# A nanobody against a bleomycin resistance protein

The surface this nanobody covered was a stretch of β-strands bordered by loops, where acidic side chains lay among valines, phenylalanines and a histidine. It belonged to a bleomycin resistance protein from Micromonosporaceae.

The target sequence was: MSERSFSPVIPFLRYQDPTAAVDWLVNAFGLERFDVTEVDGEVVHAELSWGNATIQLGGGGPNDSLGMVSPRELPATSGGVYICVGDAADVDKHYQRSVQAGAKLVYELHDTSYGSRDYGVYDLEGHVWSFGSYLPREASA

The starting nanobody was: EVQLVESGGGLVQAGESLRLSCAASGSIANASVAGWYRQPPGKQREGVAAILGNGDTLYAESVKGRFAISKANAKNTVYLQMNSLRPEDTAVYYCKVVQNGRIYWGQGTQVTVSS

In silico complex, binder last:
């Protein structure tokens, strides 16, 4: 296998302050900037990556054509993003990074009954993220 | 692979209009964002206008109401209509397209607005 493909599933999230969100997500979660589109020094569209996966984000509000807003404007959210960050030791390191950056826990770091290490947090504006060692596609070894 | 070529620049008088074209060598229908940037003489490149995959458009305050970005997928082209041009709009204008995990830039087209 000589070429990596990109994931065809791309979460897209809305923030009140997407400029701050890009910085926070990179710092707290270790996402990488792939593309950051700015107008007047403010982020209007960003694509952050983890491996071959991309997450899109931008500003939300009453003029958003999809009607999407930040969780700061909602009583609750119904979506979340899960990222397999590696093995159990990688999850522990990722957990420490997120907590040190001020992420608030949704649920504590733990071992699941199906052999994964896992934790869940809110990001700076209340989107839910889970990070773990579970990867659903492959058990072939 | 997609190559982008800008055209439509030139020398114009203040108050006149220009339409920039960014012709892509392949499909841009799946672009997550396309945009126009400009680099004024001796300054850093700055974002001028963007069109998102959902069709939303965004503009720098200095060009809002004067410039209009559009994307014609059937023609593989991104446009920038520039009306009521001012001397401070003088810059090299660049097209950018982000698609399929890749970032594409054009080589730029010069726009010079004389007073």
């Amino acid at each position: 296998m000589s070429e990596r493909s990109f994931s065809p599933v791309i979460p897209f999230l809305r923030y009140q302050d997407p400029t701050a969100a890009v910085d926070w997500l990179v710092n707290a979660f270790g996402l990488e900037r792939f593309d950051v589109t700015e107008v007047d020094g403010e982020v209007v569209h960003a694509e952050l990556s983890w491996g071959n996966a991309t997450i899109q984000l931008g500003g939300g509000g009453p003029n958003d054509s999809l009607g999407m807003v930040s969780p700061r404007e909602l009583p609750a959210t119904s979506g979340g993003v899960y990222i397999c960050v590696g093995d159990a030791a990688d999850v522990d390191k990722h957990y420490q990074r997120s907590v040190q950056a001020g992420a608030k826990l949704v649920y504590e770091l733990h071992d699941t009954s199906y052999g994964s290490r896992d934790y869940g947090v809110y990001d700076l504006e209340g989107h839910v993220w889970s990070f773990g060692s579970y990867l659903p596609r492959e058990a072939s070894a | 692979e997609v190559q982008l070529v800008e055209s439509g620049g030139g020398l114009v008088q203040a108050g006149e209009s220009l339409r920039l074209s960014c012709a892509a060598s392949g499909s841009i229908a799946n672009a997550s964002v396309a945009g126009w940037y400009r680099q004024p003489p001796g300054k850093q490149r700055e974002g001028v206008a963007a069109i998102l995959g959902n069709g939303d458009t965004l503009y720098a305050e200095s060009v809002k109401g004067r410039f209009a970005i559009s994307k014609a997928n059937a023609k593989n082209t991104v446009y920038l209509q520039m009306n009521s041009l001012r001397p401070e709009d003088t810059a090299v204008y660049y097209c950018k397209v982000v698609q399929n995990g890749r970032i594409y830039w054009g080589q730029g087209t010069q726009v010079t607005v004389s007073s």

Residues were numbered sequentially along each chain, rather than by an antibody scheme. All structures and binding effects came from computation, not from experiment.

At the outset, the binder's CDR1 met the target's His45 and Glu47, CDR2 reached Val44, His45 and Ser65, and CDR3 lay over Phe34 and Asp35. Each trial made one or two replacements in the parent, the best design up to that point, and was compared with it.

## CDR2 and the acidic loops

Trial 1, D56S, was predicted to bind far more weakly. The binder's Asp56 had hydrogen-bonded to the target's Ser65 while sitting near another negative charge, the target's Asp64. Serine removed that possible repulsion, but the variant could not be placed reliably on the target. The carboxylate may have contributed more than it cost.

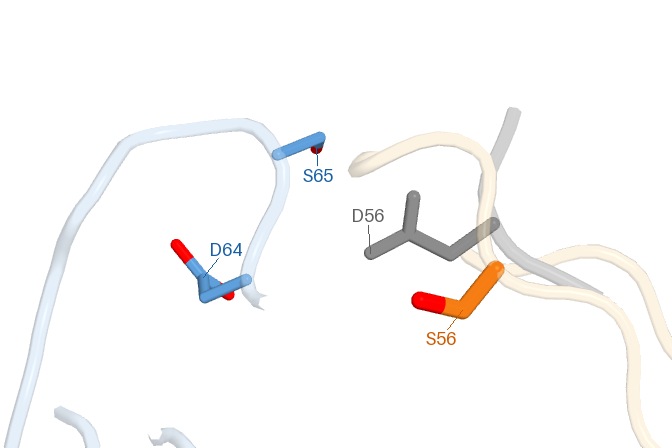
D56S is shown with the target's Asp64 and Ser65, with the old side chain gray, the new one orange and target residues blue, as in all the close-ups. In every panel, a dashed line is a polar contact in that particular model; the description keeps to bonds found in a majority of the models.

In trial 2, Y59R scored far below the parent. The binder's Tyr59 had only grazed the target's Val39 and Asp40. A positive charge near an aspartate might seem attractive, but no dependable binding arrangement emerged, and the tyrosine's faint contacts did not explain so large a loss.

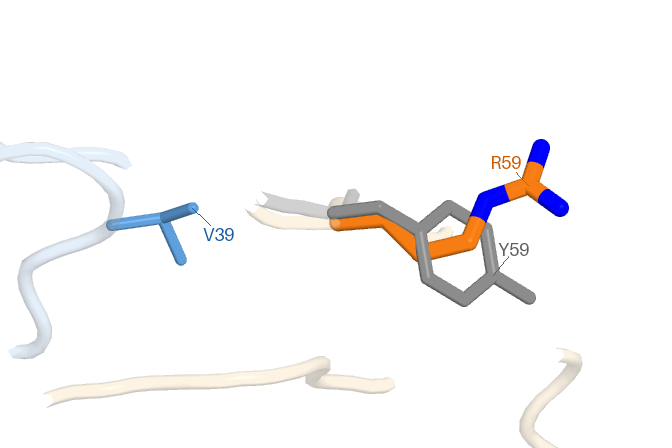
Y59R is overlaid on the parent's pose beside the target's Val39.

## CDR3 beside the phenylalanines

Trial 3 made G101S, which was expected to hurt binding badly. The binder's Gly101, in CDR3, had lightly brushed the target's Phe6 and Phe34. With a small hydroxyl side chain there, the position of the whole nanobody became uncertain.

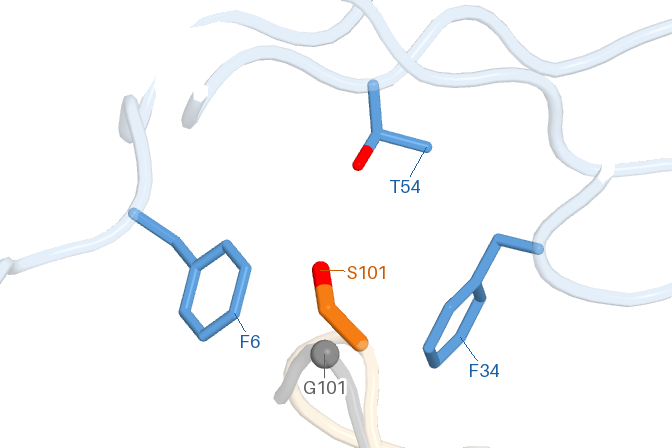
G101S is overlaid on the parent's pose with the target's Phe6, Phe34 and Thr54.

G101M, in trial 4, was predicted to diminish binding sharply. Methionine offered a flexible, nonpolar chain that could in principle have lain against the aromatic rings near the glycine, yet no trustworthy complex resulted.

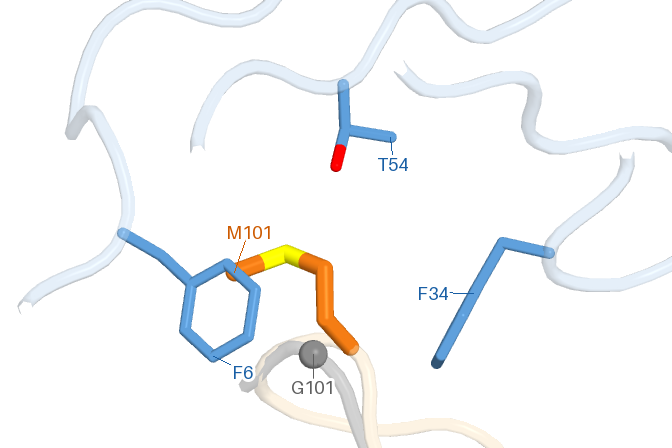
G101M is overlaid on the parent's pose near the target's Phe6, Phe34 and Thr54.

Trial 5, G101L, also scored far below the parent. Branched leucine, like methionine, left the binding mode unresolved. Adding hydrophobic bulk beside the target's phenylalanines was apparently not enough in this parent.

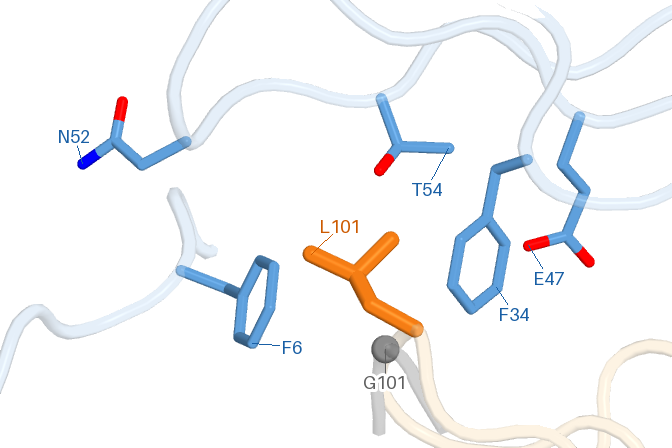
G101L is overlaid on the parent's pose among the target's Phe6, Phe34, Glu47, Asn52 and Thr54.

## Around Ser65, Asp35 and Glu47

Trial 6 combined D56T with I103V and was predicted to bind much more weakly. Threonine removed the carboxylate near the target's Ser65, while valine shortened the binder's Ile103, which had rested against the target's Phe34 and Asp35. The variant had no reliable placement, and the two effects could not be separated.

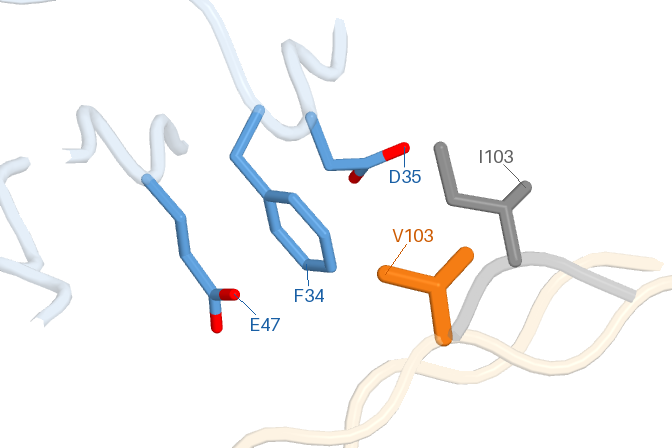
I103V is shown with the target's Phe34, Asp35 and Glu47.

In trial 7, S32H and G101N together were expected to hurt severely. The binder's Ser32, in CDR1, had hydrogen-bonded to the target's Glu47. Histidine put a ring in place of that small donor, and asparagine added an amide near the target's phenylalanines. With the resulting complex so uncertain, either could have been responsible. The starting design remained the parent.

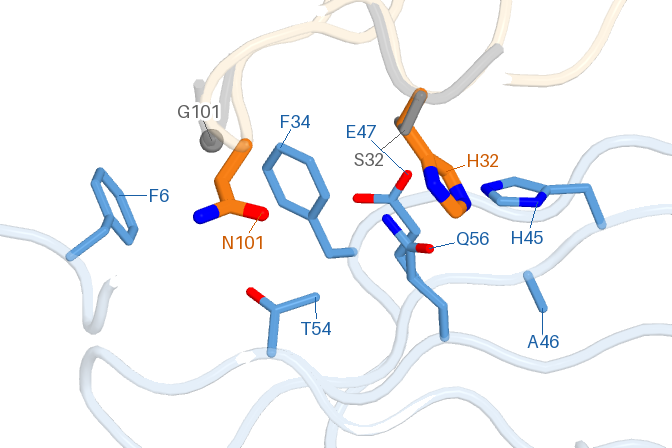
S32H and G101N are overlaid on the parent's pose near the target's Phe6, Phe34, His45 and Glu47.

## CDR3 along the strands

Trial 8, I103R, was predicted to boost binding. Where isoleucine had simply leaned on the target's Phe34 and Asp35, arginine formed a salt bridge with Asp35 and a hydrogen bond to the backbone of Phe34. Its positive, hydrogen-donating tip plausibly suited this acidic stretch, which the binder's Lys96 already engaged. I103R was carried forward.

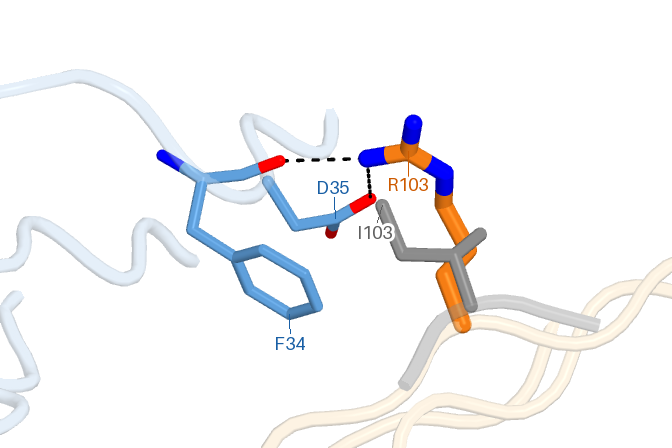
I103R is shown against the target's Phe34 and Asp35.

With G101R, in trial 9, the nanobody was predicted to bind more tightly. Glycine had scarcely reached the target's Phe6 and Phe34. Arginine lay against both and hydrogen-bonded to the target's Thr54 and to the backbone of its Gly51. A long chain ending in hydrogen-bond donors could apparently serve both the rings and the polar groups beyond them, something serine, methionine and leucine were not equipped to do. Those had been tried without Arg103, however, so the comparison was imperfect. G101R joined the parent.

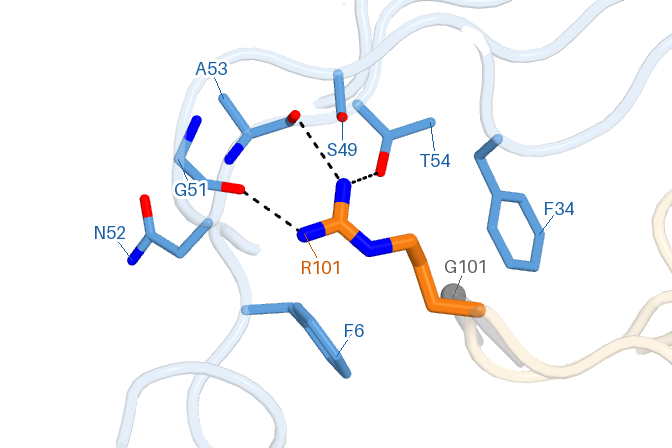
G101R is shown with the target's Phe6, Phe34, Gly51 and Thr54.

## Across the strands

Trial 10 paired S32R with K96M and scored far below the parent. The binder's Ser32 had bonded to the target's Glu47, whereas the new arginine ended up against the target's Arg14, a like charge. The binder's Lys96 had made a salt bridge with the target's Asp35 and a hydrogen bond to its Thr37, but methionine only skimmed Thr37. The nanobody shifted, and its Val33 and Leu52 left the target's His45. Losing polar anchors in both CDR1 and CDR3 may have let it slide.

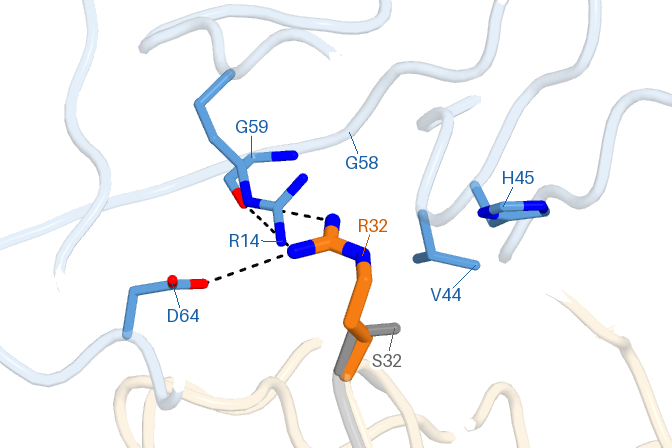
S32R is shown near the target's Arg14, Val44 and His45, with the parent overlaid on the new pose.

N54K and R101H, in trial 11, were predicted to diminish binding greatly. The binder's Asn54 had hydrogen-bonded to the target's Ser65. Lysine instead rested against Asn63 and Ser65, with a backbone-to-backbone bond to Asn63. Histidine gave up the contacts of Arg101 and met the target's Phe12 and Gln56. The nanobody had moved again, breaking the bond between its Ser32 and the target's Glu47, and the new contacts apparently did not compensate.

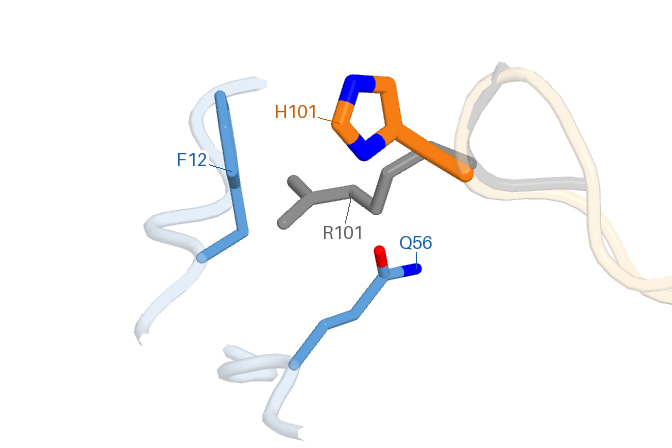
R101H is shown with the target's Phe12 and Gln56, with the parent overlaid on the new pose.

## CDR2 at Ser65 and Leu66

Trial 12, N54T, was expected to help. The binder's asparagine had hydrogen-bonded to the target's Ser65, while threonine settled against the neighboring Leu66. Its compact, methyl-bearing side chain probably suited the leucine, and the binder's Asp56 still held Ser65. N54T was kept in the parent.

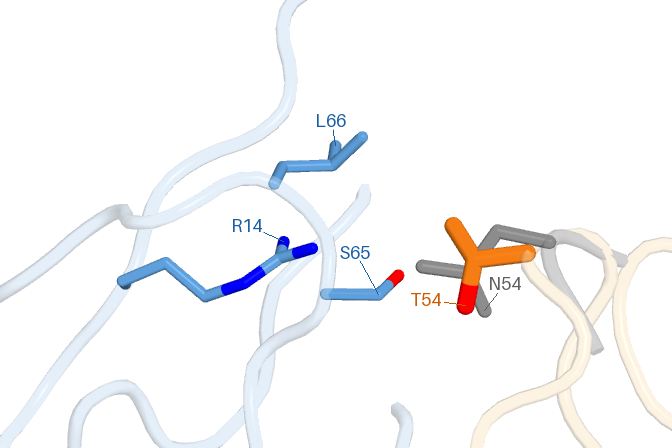
N54T is shown with the target's Arg14, Ser65 and Leu66.

In trial 13, D56L was predicted to bind more weakly. The binder's Asp56 had nestled against the target's Ser65, hydrogen-bonding to both its side chain and its backbone. Leucine made no lasting contact, and the binder's Thr54 also lost touch with the target's Leu66. Together with the serine and threonine variants, this suggested that aspartate held this part of CDR2 in place despite the target's nearby Asp64.

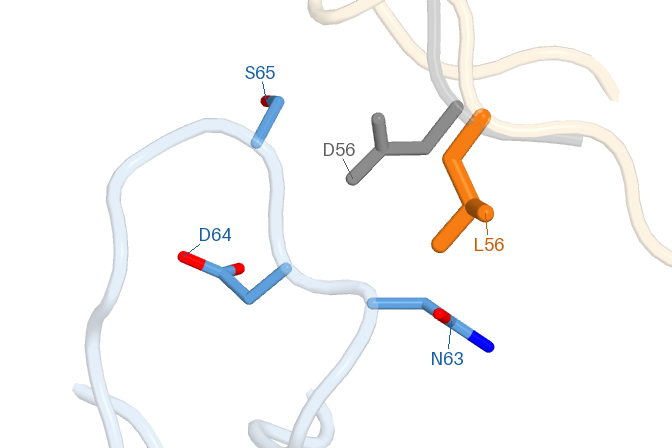
D56L is shown beside the target's Asn63, Asp64 and Ser65.

## The patch around Phe34 and Thr37

Trial 14 combined A50N with R101Q and scored below the parent. The binder's Ala50, in CDR2, had been at the fringe of the target's Thr37, Val39 and Val44. Asparagine pressed against Thr37, while the binder's Val33 lost its contact there. Glutamine at 101 kept the target's Phe6 and Thr54 and bonded to the backbone of Ser7, but gave up Phe34 and Gly51. Either the crowding at Thr37 or the shorter reach of glutamine could have caused the decline.

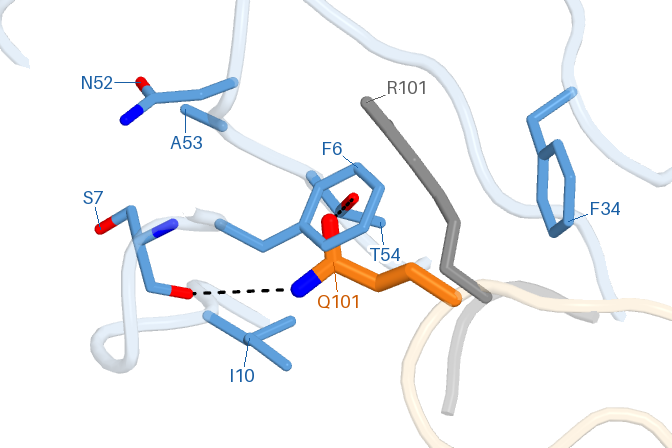
R101Q is shown with the target's Phe6, Ser7, Phe34 and Thr54.

R101N with R103G, in trial 15, was predicted to bind far more weakly. Glycine at 103 lost the bonds to the target's Phe34 and Asp35 and made no stable contact in return. Asparagine at 101 left the phenylalanine pair for the target's Phe12, Arg14 and Gln56. The nanobody shifted, separating from the target's Glu47 and pulling its Val33 off His45. The pair of CDR3 side chains had probably helped fix its orientation.

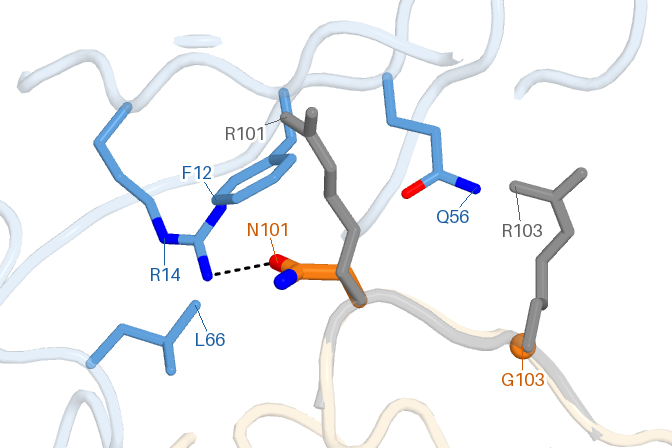
R101N and R103G are shown with the target's Phe12, Arg14, Gln56 and Leu66, with the parent overlaid on the new pose.

Trial 16, R103I, scored about level with the parent. The restored isoleucine again rested on the target's Phe34 and Asp35, without arginine's salt bridge or hydrogen bond. The advantage seen in trial 8 therefore seemed to depend on context, perhaps mattering less once the binder had Arg101 and Thr54. The parent retained Arg103.

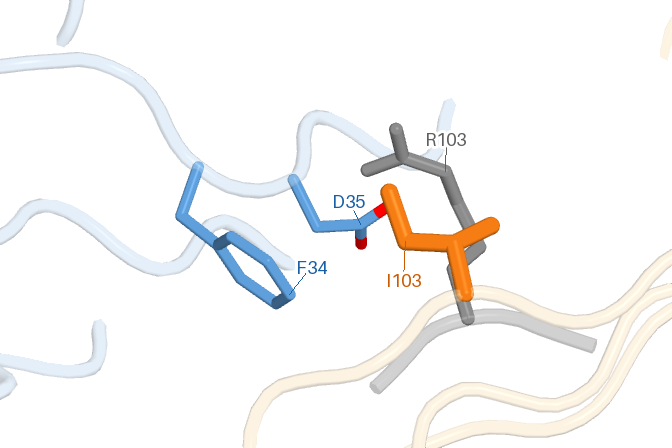
R103I is shown against the target's Phe34 and Asp35.

## CDR2 over Val44

In trial 17, L58P was predicted to leave binding essentially unchanged. Proline lay against the target's Val44 as the binder's leucine had, although the binder's Asp56 lost its bond to the backbone of the target's Ser65. A smaller nonpolar side chain seemed adequate here, but it was not adopted.

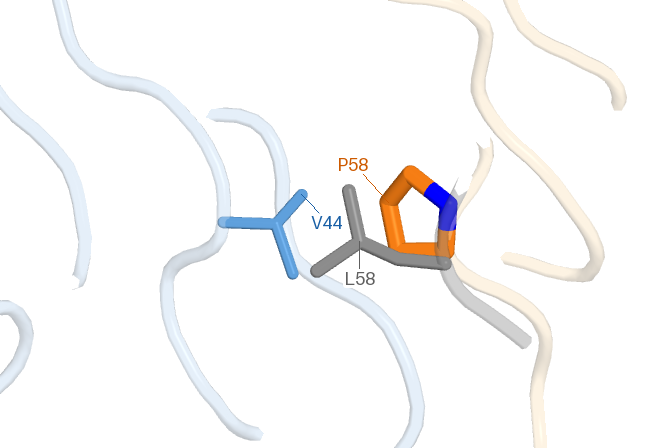
L58P is shown beside the target's Val44.

Trial 18 made L58F and Y59S, and the pair scored above the parent. Phenylalanine kept the contact with the target's Val44, and serine, like tyrosine, only brushed the target's Val39 and Asp40. The binder's framework Glu61 came close to the like charge of Asp40. A broader ring might have covered the valine better, but the contacts did not clearly explain the gain, and neither replacement was tested alone. Both were carried forward.

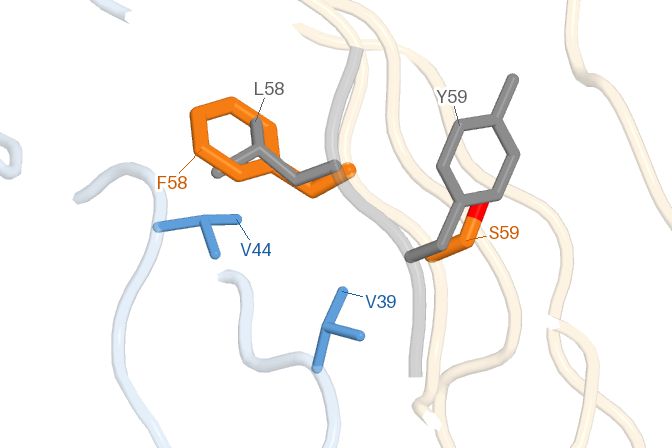
L58F and Y59S are shown with the target's Val39 and Val44.

## The whole interface

The best design came from trial 18 and carried N54T, L58F, Y59S, G101R and I103R. It was predicted to bind far more tightly than the starting nanobody, with a confidently modelled interface.

Its sequence was: EVQLVESGGGLVQAGESLRLSCAASGSIANASVAGWYRQPPGKQREGVAAILGTGDTFSAESVKGRFAISKANAKNTVYLQMNSLRPEDTAVYYCKVVQNRRRYWGQGTQVTVSS

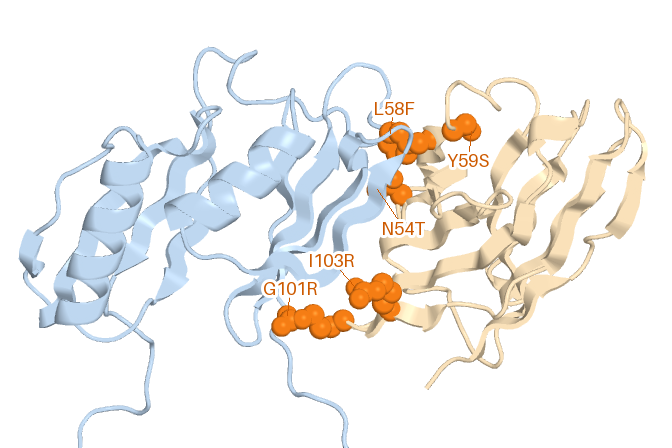
The final complex is shown with the target pale blue, the binder pale orange and the side chains that differ from the start as orange spheres.

In CDR3, the predictions favored arginine at 101, long enough to lie against the target's Phe6 and Phe34 and bond to its Thr54 and the backbone of Gly51 and Ala53. Position 103 accepted arginine or isoleucine over the target's Phe34 and Asp35 once the other contacts were in place. The binder's Lys96 supplied a positive partner for Asp35, with its Val98 alongside.

In CDR2, they favored aspartate at 56 for the target's Ser65, threonine at 54 against Leu66, and a nonpolar side chain at 58 over Val44, where phenylalanine did best when paired with serine at 59. The binder's Val33 and Leu52 covered the target's His45, and its small Ser32 bonded to Glu47. The support for keeping Ser32 and Lys96 came only from paired replacements.

The predictions argued against arginine at 59, against serine or purely hydrophobic side chains at 101 as tried in the starting design, and against shortening both CDR3 arginines to asparagine and glycine. They also discouraged removing Asp56 merely to relieve a like charge, since every variant without it scored below its parent.